# Side-chain changes in an antibody Fv directed at a DUF3168 protein

The target is a DUF3168 domain-containing protein from Actinomyces sp., and the sequence used may represent one domain of it. The site lies mainly on β-strands, with contributions from adjoining loops and helical surface.

Target sequence: MNAITQTRKLVQSRLREAELRAVDYEPDRLSTPQVVIGAGSPYLQQGETFSTDTLNLRLVCIAQNGPDYQVQRDIDEMIIKVTDVLAGIPQVQTYQVNAPMTLVAENFTAPAVEITTTITIERT

Starting antibody Fv: VH: EVQLLESGPGLVKPSQTLSLTCTVSGGSISSGGYLWSWIRQHPGKGLEWIGYISHSGRTHYNPSLKSRVAMSVDTSKNQFSLTLSSVTAADTAVYYCARLHTLDFGSHIWGQGTLVTVSS VL: DIQMTQSPSSLSASVGDRVTIACRASQSIFASLNWYQQKPGKAPKLLIYAVSNLQSGVPSRFSGSGSGTDFTLTISSVRPEDFATYFCQQLRGNPWTFGQGTKVDIK

Predicted structure:
């Protein structure tokens, strides 16, 4: 298992420990609620040292549909849970929470928020 | 690199059906996670979403056009298509095809556009 | 339908000026708001998604702000290549709708 996949699985495992329904790669079908771990942009950059790189991930946090008031509260709760998880991972350098918006999938729409994160990985 | 190119007649007579095809190169329509879209831009007016279709053929249309519009996907030809029936001069526009990614909100790919004029 | 209204419809600016374009939604759209740049004869190009997130390759002189119904695109120091028409778009409701556009001319 390569270092990128190991890191995605680490993040997925920590999110699942926080009772979030996380997947390490984009699934064939999306569900709600769910946290989908995707590739950031740029996805991989040369790190500060010879043996490390910087991995950028995009966590798409998808909430369950409901009344606007409850959805906003659910999104904020997901934000806190996800950022708490990221803050507890030593390899995470930074994270950023983007503004919530509507996610559009082929057969549903749902409220969502993008959380980006930068993680140090080892190449060897 | 994924590229999209619109093709079809540039002139359509009133009451006829406008038909356009978007050819995708450098990537595959058969992958999930994308919304294959048509957008038009009227002369002197803004942009209007017409609708989108998934790789599996699920459609979602602008309600104002729903009674006249149909979309289809042909994964074997790597193409998706738009038809708009009973056209009038109000349907004269530049028609764009586009690919939007459900999870990567910034991943937008647009074709160059094709002008369709509805005139006698 | 959610109506998107941009102001001004057009403006002229000198190189180095700060340019501000407003976009207002007829009802709340959260942050489901994109900004596009369109140059003559070209397709629209996504600049900013979800109010404030710069698309890859977009210069940092572009920024977005706002929430709910009121949104702003700012060019901190206009350059000659920024001559274009700018559109906002909401993605909260069906149909997705665009503002009528703001043409920016460089003096």
């Amino acid at each position: 298992m390569n270092a990128i996949t190991q890191t995605r699985k680490l993040v997925q495992s920590r999110l699942r420990e926080a009772e979030l329904r996380a997947v390490d790669y984009e699934p064939d079908r999306l569900s709600t609620p769910q946290v989908v771990i995707g590739a950031g942009s740029p996805y991989l950059q040369q790190g500060e040292t010879f043996s490390t790189d910087t991995l950028n991930l995009r966590l798409v946090c998808i909430a369950q549909n409901g009344p606007d008031y409850q959805v906003q509260r659910d999104i904020d709760e997901m934000i806190i849970k996800v950022t708490d998880v990221l803050a507890g991972i030593p390899q995470v350098q930074t994270y950023q929470v983007n503004a919530p918006m509507t996610l559009v999938a082929e057969n549903f729409t749902a409220p969502a928020v993008e959380i980006t994160t930068t993680i140090t990985i080892e190449r060897t | 690199e994924v590229q999209l190119l619109e093709s079809g007649p540039g002139l359509v007579k009133p009451s006829q059906t406008l038909s356009l095809t978007c050819t995708v190169s450098g990537g595959s329509i058969s992958s999930g996670g994308y919304l294959w879209s048509w957008i038009r831009q009227h002369p002197g007016k803004g942009l209007e979403w017409i609708g989108y279709i998934s790789h599996s053929g699920r459609t979602h249309y602008n309600p104002s056009l729903k009674s006249r519009v149909a979309m289809s996907v042909d994964t074997s030809k790597n193409q998706f298509s738009l038809t708009l029936s009973s056209v009038t001069a109000a349907d004269t526009a530049v028609y764009y095809c586009a690919r939007l990614h459900t999870l990567d909100f910034g991943s937008h790919i647009w074709g160059q556009g094709t002008l369709v004029t509805v005139s006698s | 339908d959610i109506q998107m209204t941009q102001s001004p419809s057009s403006l002229s600016a000198s190189v180095g000026d700060r340019v501000t374009i407003a976009c207002r939604a007829s009802q709340s759209i959260f942050a489901s708001l994109n900004w596009y740049q369109q140059k003559p004869g070209k397709a629209p190009k996504l600049l900013i998604y979800a109010v404030s997130n710069l698309q890859s390759g977009v210069p940092s002189r572009f920024s977005g702000s706002g929430s709910g119904t009121d949104f702003t695109l700012t060019i901190s120091s206009v350059r000659p290549e920024d001559f274009a028409t700018y559109f906002c778009q909401q993605l909260r409701g069906n149909p997705w709708t665009f503002g009528q556009g703001t043409k920016v001319d460089i003096k």

All structures and binding effects described here are computed, and none is measured. Numbering is sequential along each chain and follows no antibody scheme. Binder residues are marked VH or VL, and unmarked residues belong to the target.

The site centres on the largely nonpolar strand from M101 to A105, which leads into a loop bearing E106 and N107. In the starting model, CDR-H3 lies against this strand and reaches target R58, CDR-H2 meets the loop, and VL covers the M101 end and helical D68 and Q72. Each trial modifies the working design, the best so far, which is initially the starting Fv.

## Trial 1

The changes are S to N at VH position 54 and L to T at VL position 91. VH S54 hydrogen-bonds to E106, while VL L91 only grazes T102. The pair is predicted to weaken binding greatly and is discarded. The variant cannot be placed reliably on the target. The longer asparagine may fit poorly beside E106, although its effect cannot be separated from that of the VL change.

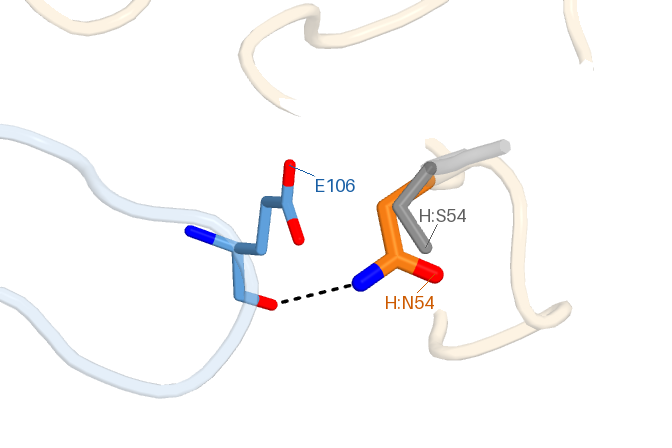
S to N at VH position 54, with the old side chain in gray, the new one in orange and target E106 in blue. Each close-up shows one of several predicted models, with close polar atoms joined by dashes; the text goes by what most predictions agree on, which may be fewer bonds.

## Trial 2

This trial combines L to F at VH position 35 with N to V at VL position 53. The leucine rests on V104, and the asparagine hydrogen-bonds to N98. Under these changes, the modelled interface becomes much weaker, and the working design stands. No dependable complex emerges. Valine cannot form a side-chain hydrogen bond, and phenylalanine may crowd V104.

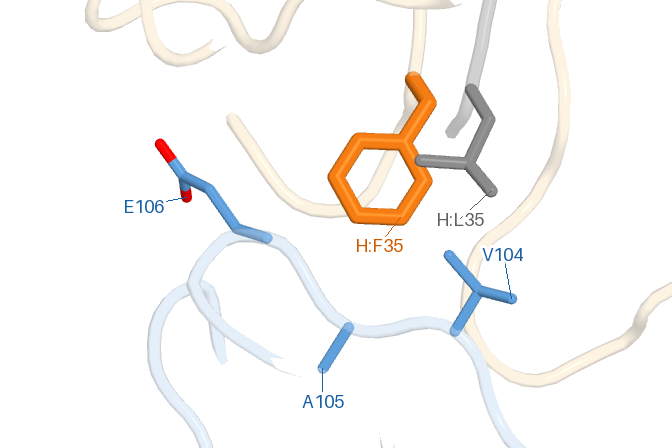
L to F at VH position 35, with target V104, A105 and E106.

## Trial 3

T to D at VH position 102 accompanies L to Y at VL position 91. The threonine lies along target L103, V104 and A105 and hydrogen-bonds to the V104 backbone, while the leucine lightly touches target T102. The pair seems to hurt predicted binding severely and is dropped. The new contacts are uncertain, but burying a carboxylate against a nonpolar strand is a plausible cost, as is the bulk of tyrosine.

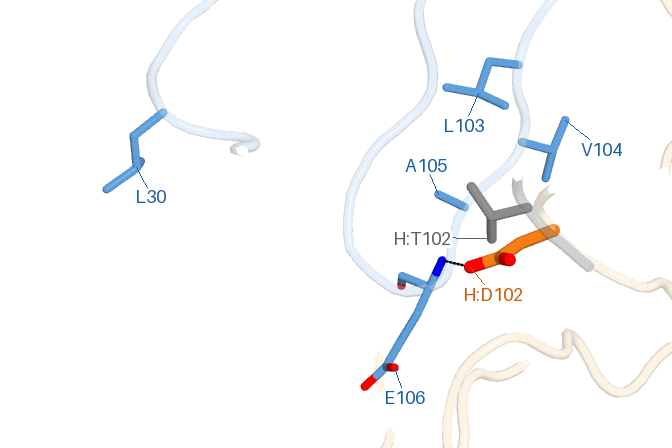
T to D at VH position 102, with target L30 and L103 through E106.

## Trial 4

The changes are L to Y at VH position 35, which contacts V104, and N to Y at VL position 53, which hydrogen-bonds to N98. The two tyrosines greatly weaken computed binding, and neither is kept. The binding geometry is unresolved. As in trial 2, an aromatic ring may be too large beside V104, or the N98 bond may be missed.

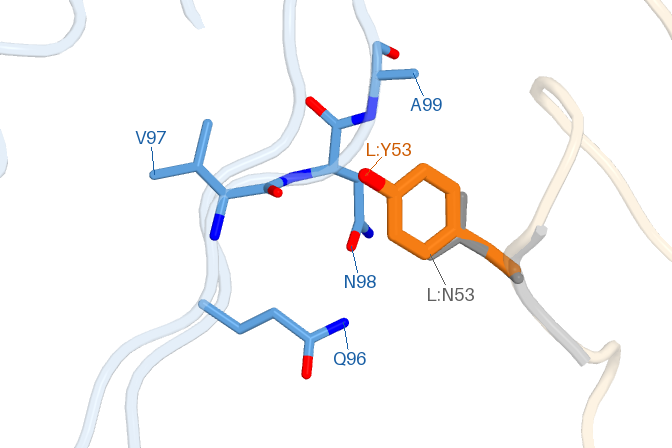
N to Y at VL position 53, overlaid on the working design's pose, with target Q96 through A99.

## Trial 5

L to I at VH position 103 is paired with N to Q at VL position 53. The leucine sits among E26, L30, V36 and V60, with its backbone hydrogen-bonded to target R58, and the asparagine bonds to N98. The predicted interface becomes far weaker, so the working design is unchanged. No trustworthy structure results. Both changes conserve chemistry, which suggests that branching or length matters at one position or both.

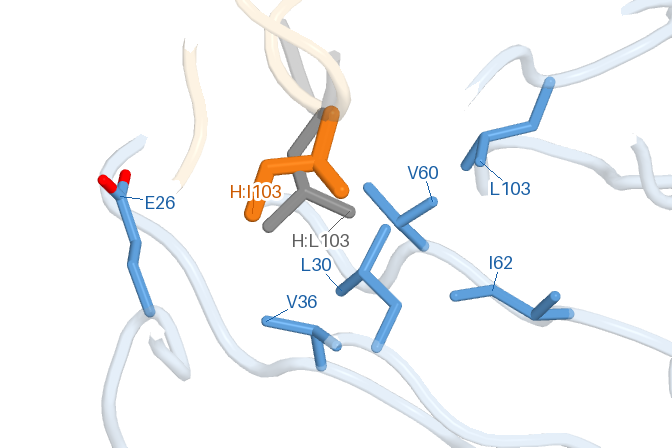
L to I at VH position 103, with target E26, L30, V36, V60, I62 and L103.

## Trial 6

The changes are D to E at VH position 104 and S to G at VL position 32. The aspartate forms a salt bridge with target R58. The serine touches M101 and hydrogen-bonds to both the backbone and side chain of target T102. The combination appears to hurt predicted binding and is not adopted.

VH E104 only brushes target R58, and VL G32 scarcely reaches target T102. VH Y52 loses contact with V104, while VH T102 loses both its contact with target L103 and its bond to the V104 backbone. VH R58 also approaches the like-charged target R29. These costs apparently outweigh a new hydrogen bond from VL S28 to D68 and a contact between VL F30 and V71. The longer glutamate may displace CDR-H3, but neither change is tested alone.

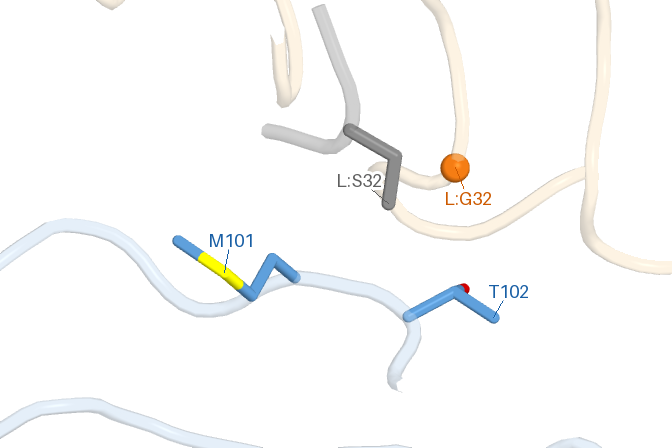
S to G at VL position 32, with target M101 and T102.

## Trial 7

Both changes fall in CDR-H3: D to G at VH position 104 and F to L at VH position 105. The aspartate pairs with target R58, and the phenylalanine covers target M101 and L103. Binding is predicted to fall sharply, and the variant is set aside. Its position on the target is uncertain. Glycine removes the charge and may loosen the loop, while leucine offers less nonpolar surface.

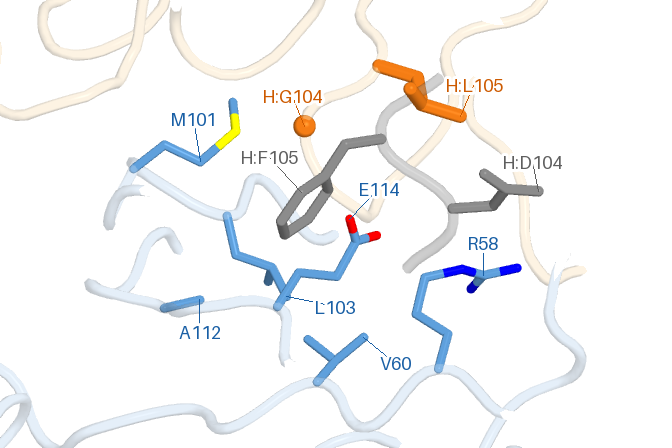
D to G at VH position 104 and F to L at VH position 105, overlaid on the working design's pose, with target residues including R58, M101 and L103.

## Trial 8

L to T at VH position 35 comes with H to K at VH position 101. The leucine contacts V104, whereas the histidine makes only marginal contact with E26. With these changes, the computed interface becomes much weaker, and both are discarded. No reliable model shows whether lysine reaches E26. The smaller, more polar threonine may cover V104 less well, so bulk need not be the only concern at this position.

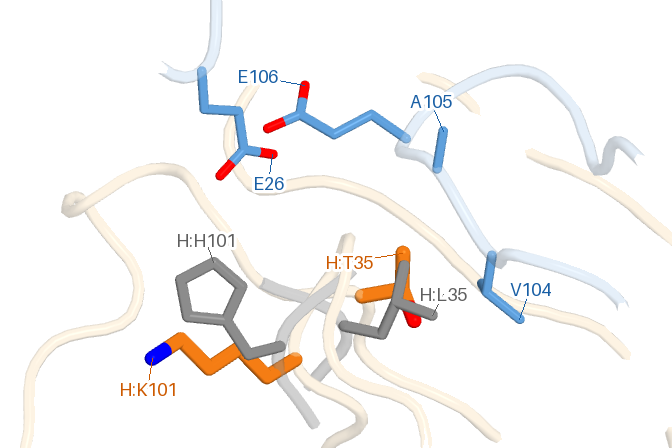
L to T at VH position 35 and H to K at VH position 101, with target E26, V104, A105 and E106.

## Trial 9

The changes are S to R at VL position 32 and N to W at VL position 53. The serine engages target M101 and T102, and the asparagine engages N98. The pair seems very harmful to modelled binding and is not retained. New contacts cannot be assigned, but both replacements are much larger and could hold VL away from the strand.

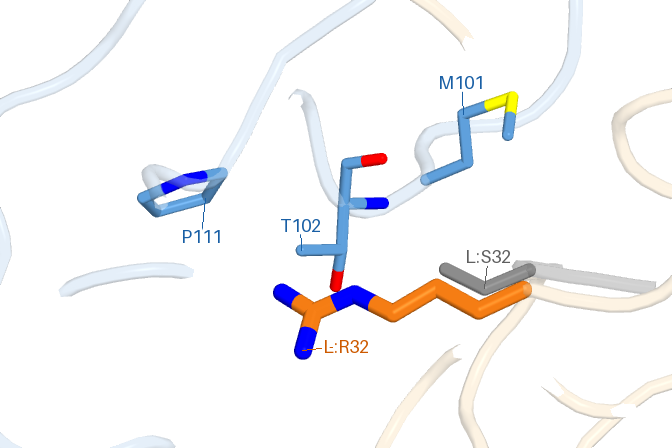
S to R at VL position 32, overlaid on the working design's pose, with target M101, T102 and P111.

## Trial 10

S to K at VH position 56 is combined with H to Y at VH position 101. The serine hydrogen-bonds to E106, and the histidine skims E26. These changes greatly weaken predicted binding, leaving the working design in place. The complex is poorly defined. Lysine might have complemented E106, and the contacts do not explain the loss.

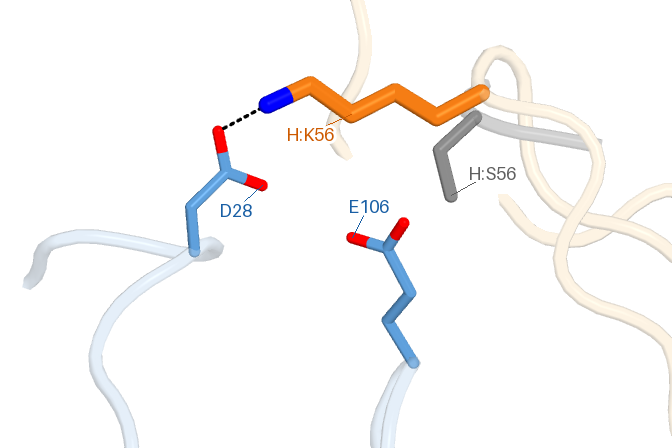
S to K at VH position 56, with target D28 and E106.

## Trial 11

The changes are Y to V at VH position 52, which leans on V104, and F to Y at VL position 30, which leans on Q72. Under this pair, the interface is expected to become far weaker, and neither change is kept. No convincing arrangement is found. Valine may be too short to reach the target, and the added hydroxyl may be awkward against the helix.

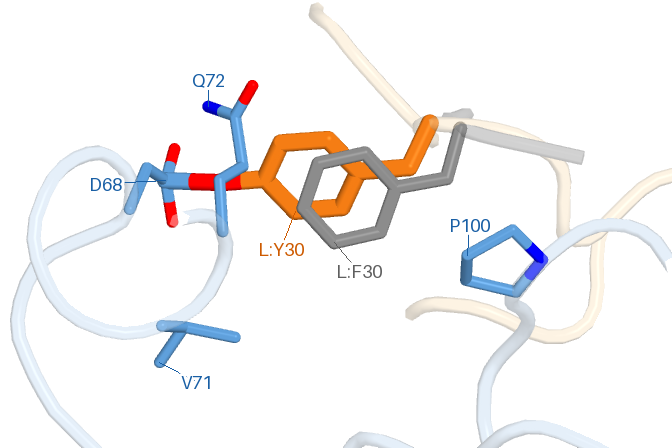
F to Y at VL position 30, with target D68, V71, Q72 and P100.

## Trial 12

A to E at VL position 31 accompanies Y to M at VL position 49, in the framework. The alanine touches A99 and shares a backbone hydrogen bond with P100, while the tyrosine hydrogen-bonds to E114. The pair appears to hurt computed binding badly and is dropped. The geometry is undetermined, but methionine lacks the hydroxyl for E114, and glutamate may be ill suited to the nonpolar surface around P100.

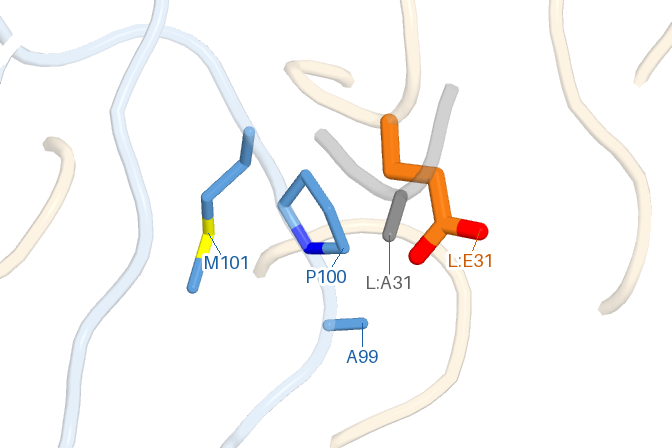
A to E at VL position 31, with target A99, P100 and M101.

## Trial 13

The changes are T to S at VH position 102 and R to Y at VL position 92. The threonine lies against the central strand and bonds to its backbone, and the arginine forms a salt bridge with D68. Together they weaken predicted binding by a large margin and are rejected. No firm placement is obtained. The lost methyl group, the lost charge or both could be responsible.

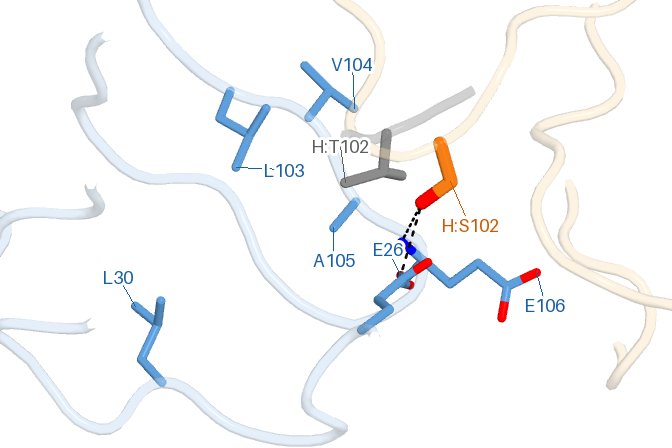
T to S at VH position 102, with target E26, L30 and L103 through E106.

## Trial 14

D to Y at VH position 104 is paired with L to P at VL position 91. The aspartate makes an ion pair with target R58, and the leucine just reaches target T102. The modelled interface becomes much weaker, and the working design stands. The new contacts are unknown. Tyrosine cannot preserve the ion pair, and proline may distort CDR-L3.

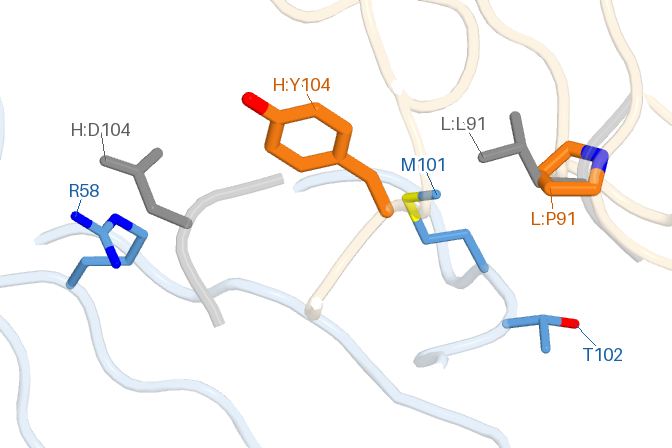
D to Y at VH position 104 and L to P at VL position 91, overlaid on the working design's pose, with target R58, M101 and T102.

## Trial 15

The changes are L to Y at VH position 35, next to V104, and A to P at VL position 50, which touches M101. They seem to impair predicted binding severely and are discarded. The variant has no well-defined orientation. Proline may strain CDR-L2, and all the replacements at VH position 35 are consistent with a preference for leucine, although each comes with a second change.

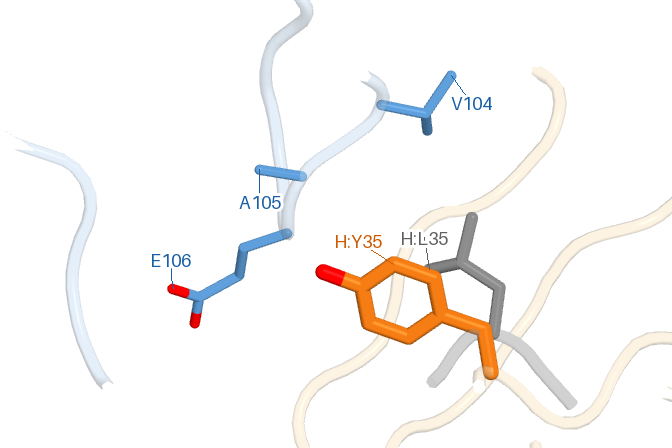
L to Y at VH position 35, with target V104, A105 and E106.

## Trial 16

S to G at VL position 32 is combined with N to R at VL position 94. The serine touches M101 and hydrogen-bonds to target T102, while the asparagine has no consistent target contact. The pair is predicted to strengthen binding, and both changes enter the working design.

The Fv shifts on the target. VL G32 hydrogen-bonds through its backbone to target T102, and VL R94 bonds to the backbone of E106 and N107. VH Y52 gains a bond to the E106 backbone, and VH H60 contacts E106 and bonds to N107. In exchange, VH L35 and VH Y52 leave V104, and VH S56 loses its bond to E106. Because the same glycine is part of the weaker variant in trial 6, the long arginine reaching the loop is the likelier source of the gain, though no variant isolates it.

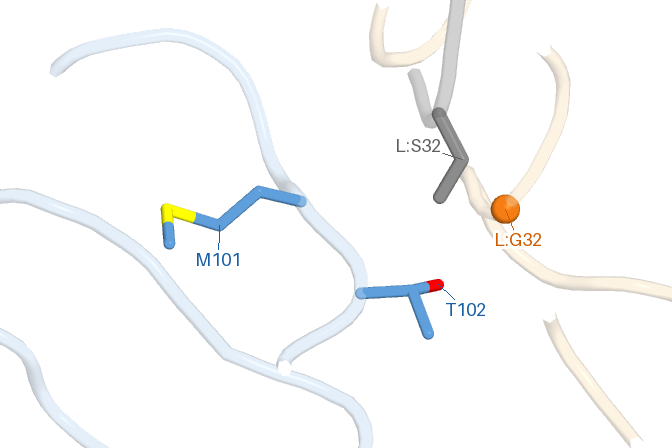
S to G at VL position 32, with target M101 and T102.

## Trial 17

The changes are A to V at VL position 31 and W to F at VL position 96. In the working design, the alanine lies against P100 and M101, and the tryptophan against V104. Under these changes, the predicted interface becomes stronger, and both are carried forward.

VL V31 keeps the same partners, and VL F96 touches T109 as well as V104. VL F30 gains contact with D68, and VL L91 with V104. Valine may fill the space beside P100 more fully while the smaller ring lets CDR-L3 settle closer, but the two contributions cannot be separated.

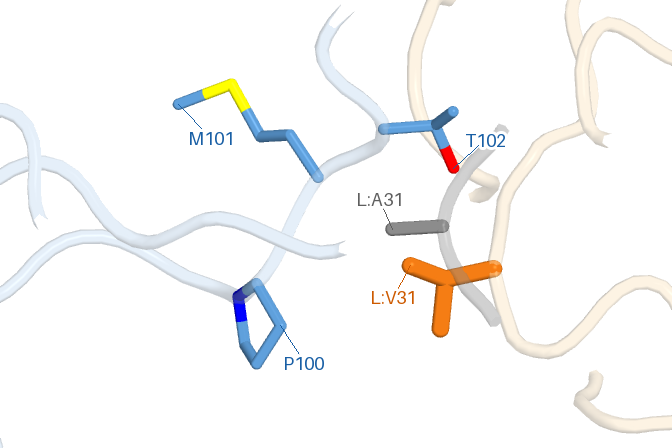
A to V at VL position 31, with target P100, M101 and T102.

## The final design and what the target favors

The best design is that of trial 17, with S to G at position 32, N to R at position 94, A to V at position 31 and W to F at position 96, all in VL. Its predicted binding is far better than that of the starting Fv, although confidence in the modelled interface is only moderate.

Final sequence: VH: EVQLLESGPGLVKPSQTLSLTCTVSGGSISSGGYLWSWIRQHPGKGLEWIGYISHSGRTHYNPSLKSRVAMSVDTSKNQFSLTLSSVTAADTAVYYCARLHTLDFGSHIWGQGTLVTVSS VL: DIQMTQSPSSLSASVGDRVTIACRASQSIFVGLNWYQQKPGKAPKLLIYAVSNLQSGVPSRFSGSGSGTDFTLTISSVRPEDFATYFCQQLRGRPFTFGQGTKVDIK

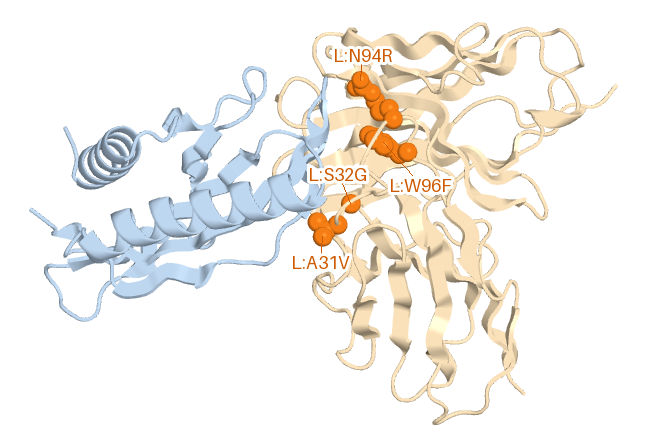
The final complex, with the target in pale blue, the binder in pale orange and side chains that differ from the start as orange spheres.

The predictions favor closely fitted nonpolar side chains over the central strand. VH L35, VH L100, VH T102, VL L91 and VL F96 surround V104 in the final model, while VH F105, VL V31, VL Y49 and VL A50 cover M101. VH L103 meets target Y25 and L103, and the ring of VL F30 lies between the helix and P100 and P111.

Hydrogen-bonding groups are favored around this core. The E106–N107 loop engages VL R94, VH Y52 and VH H60, and VH R58 adds a salt bridge to E106. VH H55 bonds to D28 and VL S28 to D68, while glycine at VL position 32 offers its backbone to target T102.

Because every trial pairs two changes, the cautions are provisional. The predictions disfavor aromatic or small polar replacements for VH L35, acidic residues at VH position 102 or VL position 31, arginine at VL position 32, and proline at VL position 50 or 91. They also favor leaving VL N53 and VH positions 101 to 105 intact, since even variants with conservative changes there fare worse. Overall, they favor a preserved CDR-H3, modest adjustments of nonpolar size in VL, and a long hydrogen-bond donor that reaches the backbone at E106.